Designing a nanobody against a DUF2087 protein

The target is a DUF2087 domain-containing protein from Arthrobacter terrae.

Target sequence: MLTGIPRNAADRDEVLAHLVIRLFGTEDVLSEPEVNRLLSTVTADVPTLRRALVDFAFLRRDRDGSLYWRTA

Starting nanobody, numbered sequentially along the chain: EVQLVESGGGLVQPGGSLRLSCAASGSISSINAMAWYRQAPGKGRELVAGIIRSGFTRYADSVKGRFTISRDNAKNTLYLQMNSLRPEDTAVYYCAFDDPAYRGYGEWAYWGQGTLVTVSS

Backbone model:
Amino acid sequence: MLTGIPRNAADRDEVLAHLVIRLFGTEDVLSEPEVNRLLSTVTADVPTLRRALVDFAFLRRDRDGSLYWRTA
Amino acid sequence: EVQLVESGGGLVQPGGSLRLSCAASGSISSINAMAWYRQAPGKGRELVAGIIRSGFTRYADSVKGRFTISRDNAKNTLYLQMNSLRPEDTAVYYCAFDDPAYRGYGEWAYWGQGTLVTVSS
């Protein structure tokens, strides 16, 4: 269970890249509830991890979270 | 700068079909995701269908089995084939494209101007 996201950019990117590859397929086109379900298997703080994956360009989404896709 | 122009909207009877097109001013082969949205009068804009670069698609539950999203990279065009149309499908339909270089959070990089679809007896 992930307890925090590293502040160092290289360590952060390594953790996020590992998680995105483990949890999301390159073929996945997901809603926000589906993303949340997958993230809940690795963190208690789903909103923080979801935001980080988008902010650091491992996932992209539309404005209301109807569509998520992997970009890394 | 990419410009998007929708076409193919119009008036159709329930049960009818329409094919919407969204023509891009540049190549779409490198675009990671494209989608159709719709907005009915007095309602918020909602996702209808999305397609990602690998070709996998996602549909709103209300349109599954009736609508098909597709793209043609040679023509730089996104399509929405709309079959078995119902009055509740009446809306302005918009296309939206991602851009790999665009950094906006939760924002599509480009939007079309919209094409009106009216389904009425």

Every structure and outcome here comes from computation, and no affinity has been measured.

We begin with D98S and G106N, both in CDR3, and predicted binding is weaker than for the starting design, our baseline. The binder's Asp98 forms a salt bridge with target Arg60 and rests against target Trp69, while Gly106 makes a backbone hydrogen bond with target Arg63. The variant cannot be placed reliably. Serine gives up the negative charge, a plausible cost, but we cannot separate the two edits.

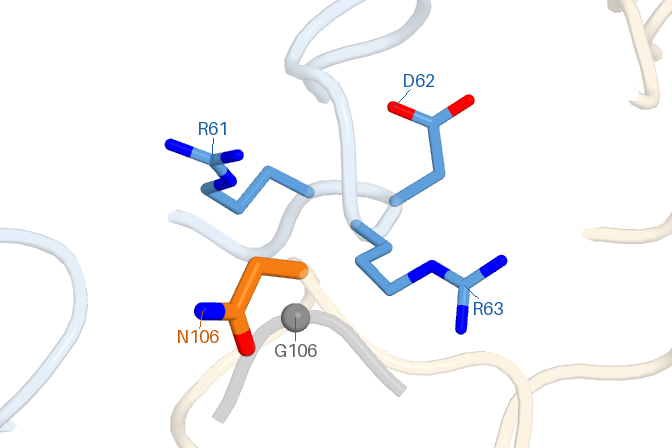
G106N near target Arg61, Asp62 and Arg63, with the variant laid onto the earlier pose, the old side chain gray, the new one orange and target residues blue. Throughout, dashed lines are the polar contacts of just the one model drawn; some don't hold up in repeat predictions, and the text doesn't count them.

A33M, in CDR1, is predicted to stabilize the complex. Alanine touches only Trp69 on the target, whereas methionine reaches Val29 as well. Its long, flexible, nonpolar side chain probably fills space that alanine leaves empty. This variant becomes the baseline.

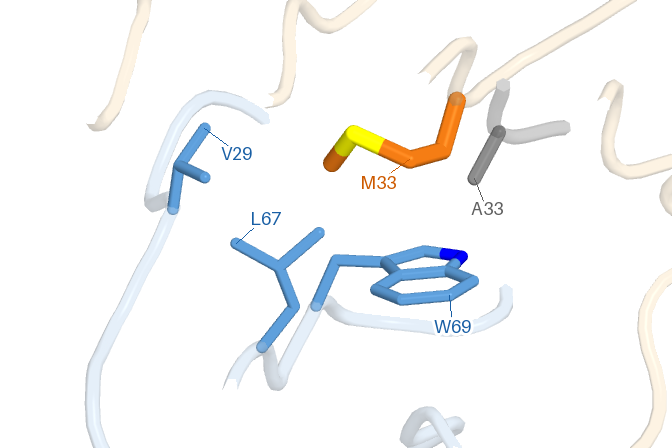
A33M with target Val29, Leu67 and Trp69.

With W108V, in CDR3, predicted affinity is far lower. The binder's tryptophan lies across target Asp62, Leu67 and Trp69, and with valine no dependable binding arrangement emerges. A short side chain that branches right beside the backbone may be unable to reach that surface. We keep the baseline.

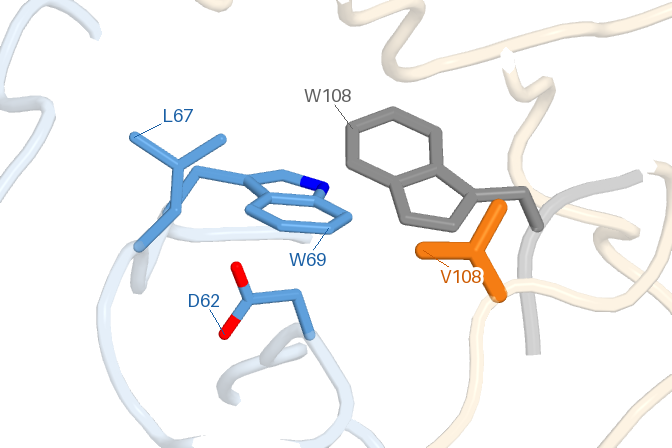
W108V with target Asp62, Leu67 and Trp69.

At the same position, W108L outperforms the baseline in silico. Leucine retains only the contact with target Trp69. Elsewhere, binder Asp99 gains a hydrogen bond from its backbone to target Arg60, and Met33 loses touch with Val29. Leucine reaches farther than valine and is less bulky than tryptophan, so it may hold Trp69 while letting the loop settle. We carry Leu108 forward.

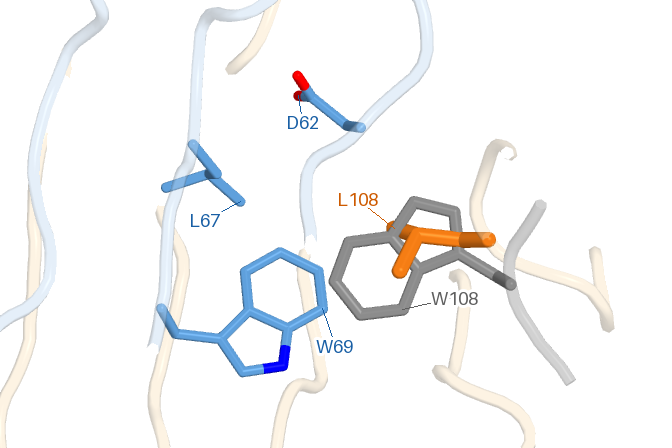
W108L with target Asp62, Leu67 and Trp69.

Next, S54K in CDR2 and L108Q together are predicted to destabilize the complex greatly. Ser54 grazes target Glu27, and the lysine only grazes Thr26. Glutamine lets go of target Trp69 and finds no lasting partner, and a new salt bridge from framework Arg45 to target Asp64 does not compensate. Losing the nonpolar contact is a likely cause, though the lysine may contribute. Neither edit stays.

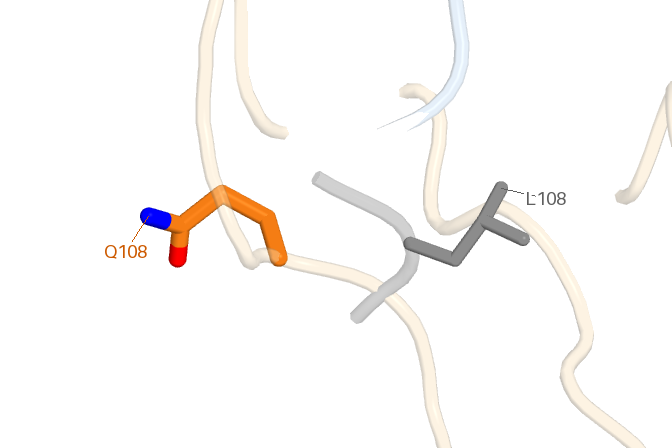
L108Q, with the old binder laid onto the new pose and no target residue close enough to draw.

For the CDR1 pair M33L and M34K, the predicted effect is strongly negative. In the baseline, Met33 sits against target Leu67 and Trp69, while Met34 has no consistent contact. The variant's placement is uncertain. Position 34 usually points into a nanobody's core, so a charge there could disturb the fold, but that is an inference from a double edit. We set it aside.

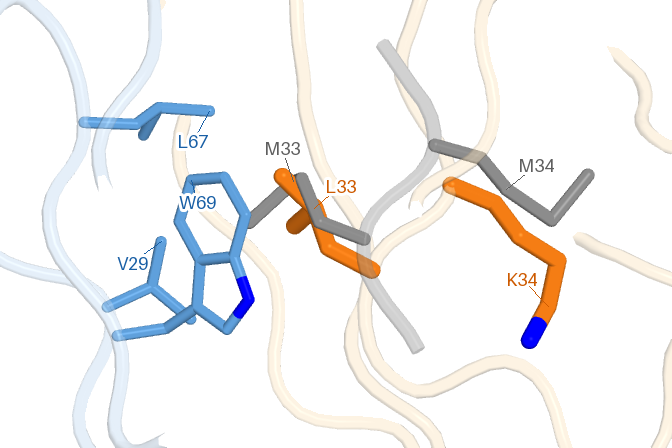
M33L and M34K with target Val29, Leu67 and Trp69.

Combining M33L with L108F underperforms in silico. Leu33 keeps methionine's contacts with target Leu67 and Trp69, and Phe108 adds Asp62 to its contact with Trp69. Meanwhile, binder Tyr105 loses its hydrogen bond and packing with target Arg61. The larger ring may nudge CDR3, although the leucine could also be responsible. The baseline stands.

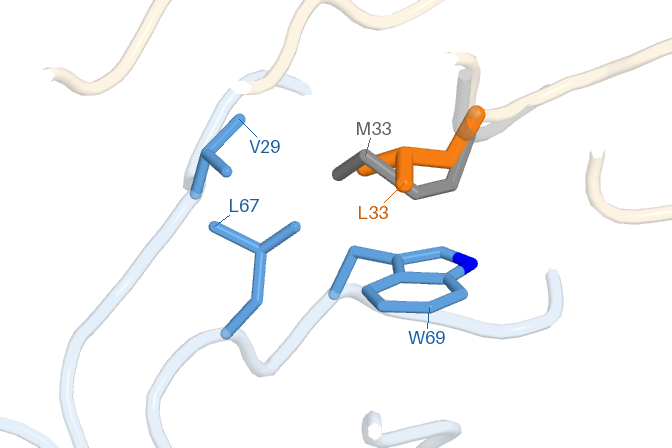
M33L with target Val29, Leu67 and Trp69.

Now take F56Y and R58L in CDR2, where predicted binding is much weaker. Phe56 simply leans on target Glu27. Arg58 does far more: it runs along Val29, Leu30, Ser31 and Leu67, hydrogen-bonds to the Val29 backbone and forms a salt bridge with Glu34. The variant yields no trustworthy pose. Leucine can make neither polar interaction, so it is the likelier culprit. We drop both edits.

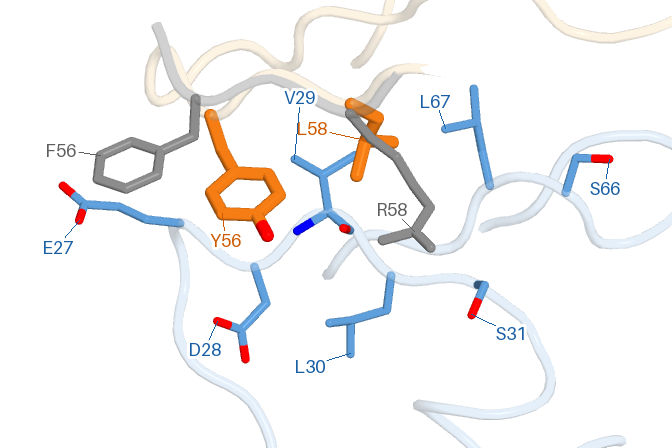
R58L and F56Y, laid onto the earlier pose, with the target stretch from Glu27 to Ser31, plus Ser66 and Leu67.

I52Q, also in CDR2, makes predicted affinity much lower. Isoleucine nestles against target Glu27, Val29 and Trp69. Glutamine keeps Val29 and hydrogen-bonds to the backbone of Asp28, but gives up the other partners. Binder Met33 picks up Val29 and Ser54 picks up Glu27, yet these gains apparently cannot replace a nonpolar side chain on this patch. Ile52 stays.

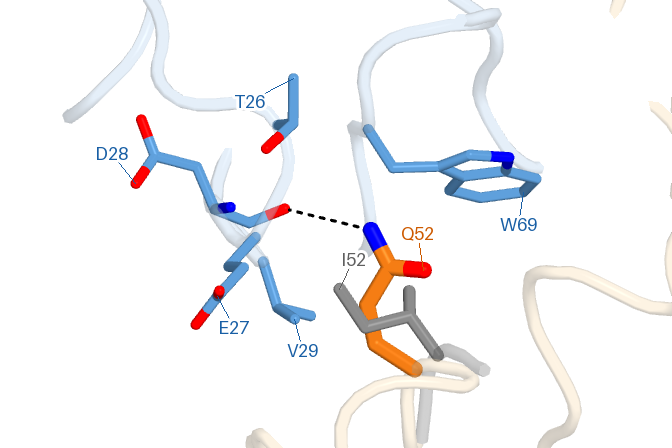
I52Q with target Thr26, Glu27, Asp28, Val29 and Trp69.

G104P, in CDR3, leaves predicted binding about the same. Glycine only brushes target Val54 and Asp55, and proline has no stable contact. Binder Tyr105 gains target Ala57 but loses its hold on Arg61, and the backbone of Tyr102 loses a hydrogen bond to Arg60. The loop seems to accommodate proline without net benefit, so the baseline is unchanged.

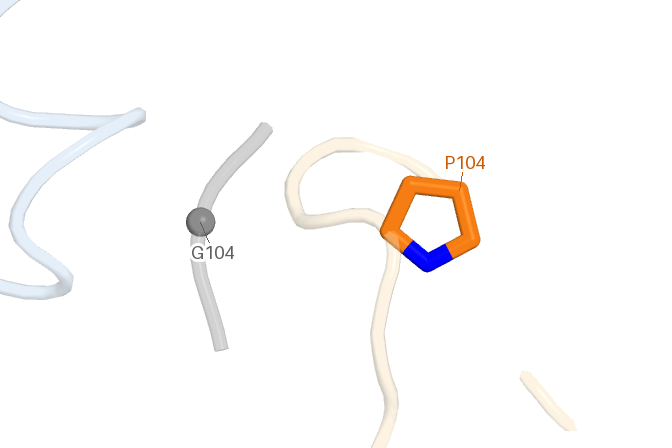
G104P, with the old binder laid onto the new pose and no target residue near enough to show.

The edit G50Y, at the start of CDR2, is predicted to destabilize the complex severely. Gly50 lies just within reach of target Leu67, and with tyrosine the binder has no convincing placement. There is probably no room for a ring here, so a residue with little contact can still matter by being small. We keep glycine.

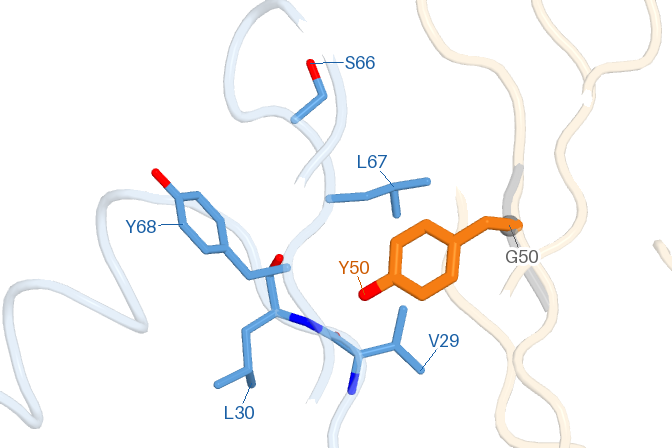
G50Y, laid onto the earlier pose, with target Val29, Leu30, Ser66, Leu67 and Tyr68.

N32P in CDR1, together with D98E, underperforms badly in silico. Asn32 skims target Trp69 and Arg70. Asp98 lies against both Arg60 and Trp69, with a salt bridge to the first and a hydrogen bond to the second. The modelled complex is now too uncertain to read. Glutamate keeps the charge but may overshoot, and proline may distort CDR1. Both are discarded.

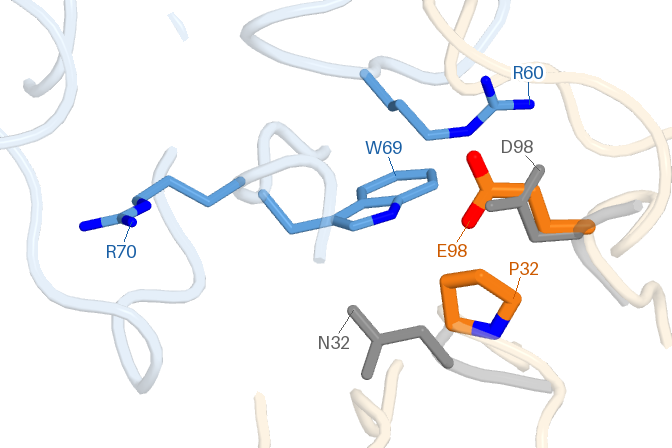
D98E and N32P, laid onto the earlier pose, with target Arg60, Trp69 and Arg70.

For F56Q with G104N, the predicted effect is positive. Glutamine lies against target Glu27 as phenylalanine did, and Asn104 has no persistent contact. Binder Ser54 closes on Glu27, while Tyr105 gains Ala57 and trades its earlier Arg61 contacts for a hydrogen bond between their backbones. A polar residue may suit the acidic neighbor better, but the contacts do not clearly explain the gain. Both edits join the baseline.

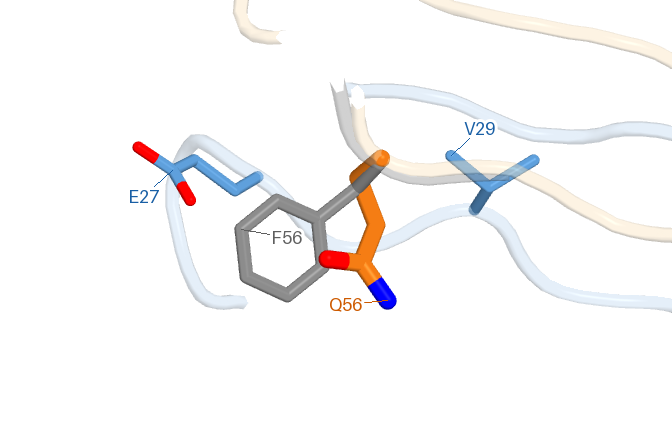
F56Q with target Glu27 and Val29.

Back in CDR1, M33W gives far weaker predicted binding. Methionine fits against target Leu67 and Trp69, while tryptophan leaves the binder without a reliable pose. Since methionine improved on alanine, we can infer that this space takes a longer side chain but not a broad, rigid one. Met33 remains.

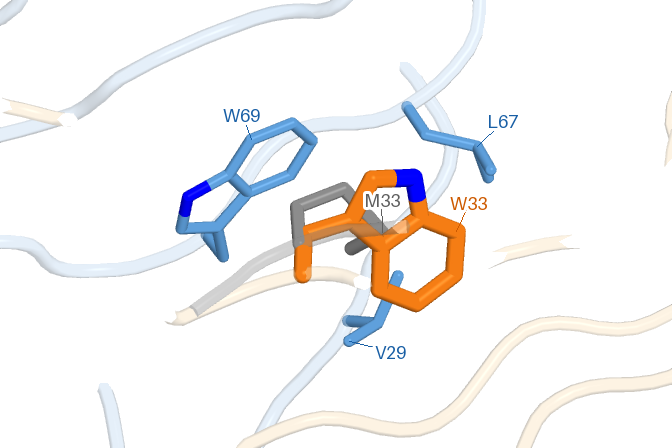
M33W with target Val29, Leu67 and Trp69.

Predicted affinity is lower with S54Y and Y105L. Ser54 sits snugly against target Glu27, which tyrosine only skims. Tyr105 covers Val54, Ala57 and Arg60 and bonds to the Arg61 backbone, whereas leucine contacts just Asp55. Framework Arg45 also comes near target Arg63, a potentially repulsive pairing. Any of these could contribute, and we retain neither edit.

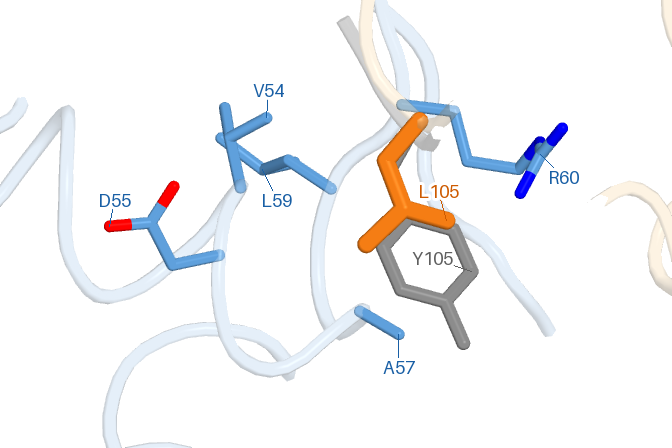
Y105L with target Val54, Asp55, Ala57, Leu59 and Arg60.

The pair M33V and G106L has a large negative predicted effect. Valine keeps target Trp69 but loses Leu67. Leu106 turns glycine's glancing contacts into packing against Arg61 and a backbone hydrogen bond with Arg63. Binder Gln56 gains a bond to the Glu27 backbone, while Asp99 loses its bond to Arg60. Valine may be too short, or leucine may strain CDR3. The baseline holds.

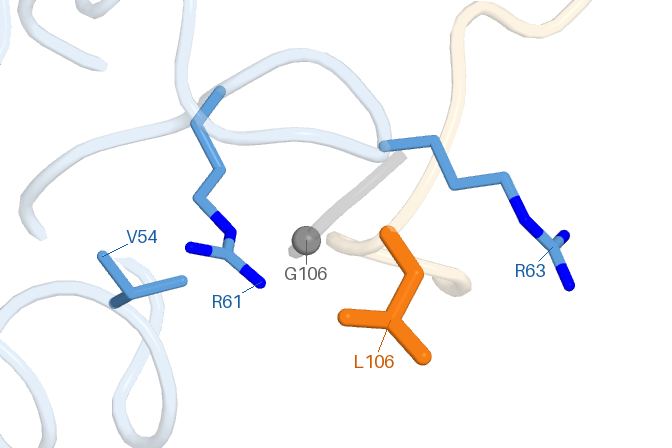
G106L with target Val54, Arg61 and Arg63.

N32D with Q56G is predicted to stabilize the complex. Asp32 hydrogen-bonds to target Trp69, which asparagine only brushed, and Gly56 keeps just a light touch on Glu27 and Val29. Binder Ile52 picks up Trp69, and Ser54 exchanges its Glu27 contact for a hydrogen bond to the Thr26 backbone. Asp98 loses its hydrogen bond to Trp69, and Tyr105 leaves Val54. Aspartate is a good acceptor and glycine may let CDR2 settle, but neither is tested alone. We adopt both.

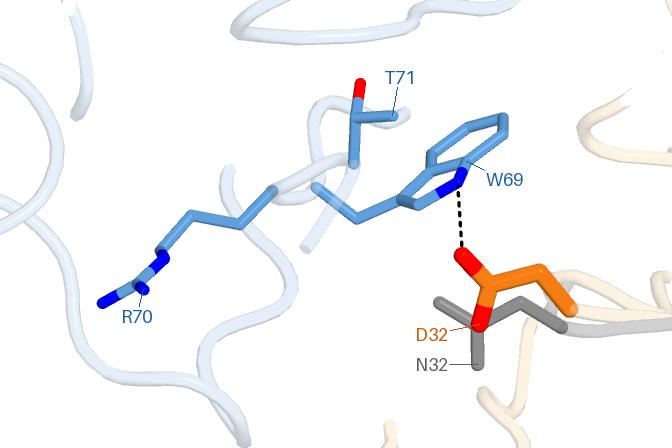
N32D with target Trp69, Arg70 and Thr71.

With R58F and G106S, predicted binding is much weaker. Phenylalanine keeps target Val29 and Leu67 but loses Leu30, Ser31 and the Glu34 salt bridge. Ser106 moves the backbone hydrogen bond from Arg63 to Arg61 and touches Trp69. Binder Asp32 gains a salt bridge with Arg60 and Asn104 bonds to the Asp55 backbone, but Met33 loses Val29 and Leu67, and Tyr37 loses its hydrogen bond to Asp62. The binder seems to shift, perhaps for want of the arginine. Neither edit is kept.

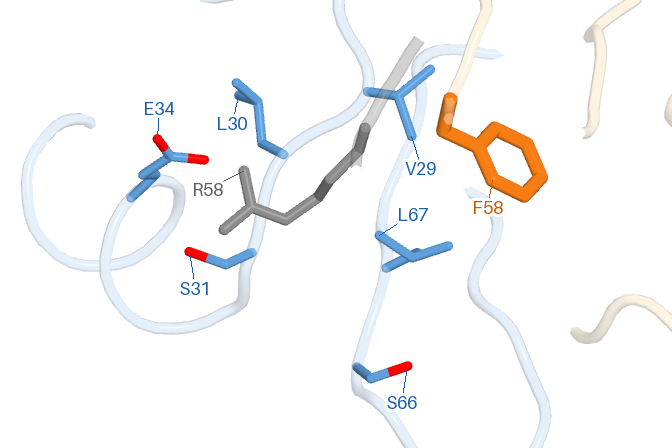
R58F with target Val29, Leu30, Ser31, Glu34, Ser66 and Leu67.

The best design overall carries N32D, A33M, F56G, G104N and W108L. It far outperforms the start in silico, and its interface is predicted with confidence.

Final sequence: EVQLVESGGGLVQPGGSLRLSCAASGSISSIDMMAWYRQAPGKGRELVAGIIRSGGTRYADSVKGRFTISRDNAKNTLYLQMNSLRPEDTAVYYCAFDDPAYRNYGELAYWGQGTLVTVSS

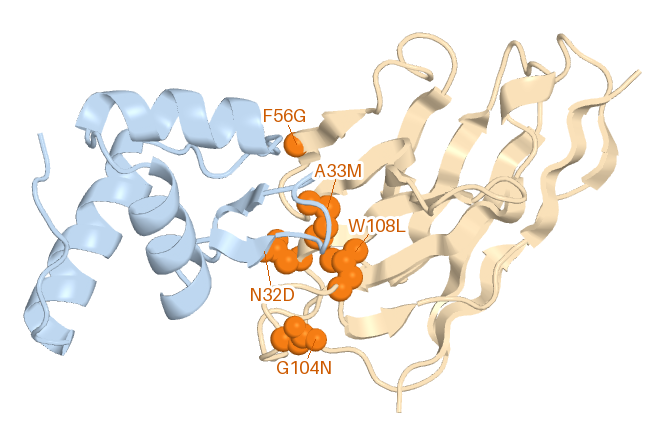
The whole final complex, with the target pale blue, the binder pale orange and side chains that differ from the start as orange spheres.

So what does this target want? The predictions favor well-fitted nonpolar side chains on the patch formed by its Val29, Leu67 and Trp69: a flexible methionine at binder position 33, isoleucine at 52 and leucine at 108. Framework Leu47 adds contact with target Ser66 and Leu67, and glycine at 50 appears to leave necessary room.

Around that patch, they favor complementary polar groups. Binder Arg58 pairs with target Glu34, Asp98 with Arg60, and Tyr37 with Asp62, while Asp32 bonds to Trp69 and Ser54 to the Thr26 backbone. In CDR3, Tyr105 covers target Ala57 and Arg60, and the backbones of Tyr102 and Gly106 bond to Arg60 and Arg63. Positions 56 and 104 look more tolerant.

The clearest things to avoid are large rings at 33 or 50, glutamine at 52 and valine at 108. Replacing Arg58, Asp98 or Gly106 is also disfavored in every variant that tries it, although each of those includes a second edit.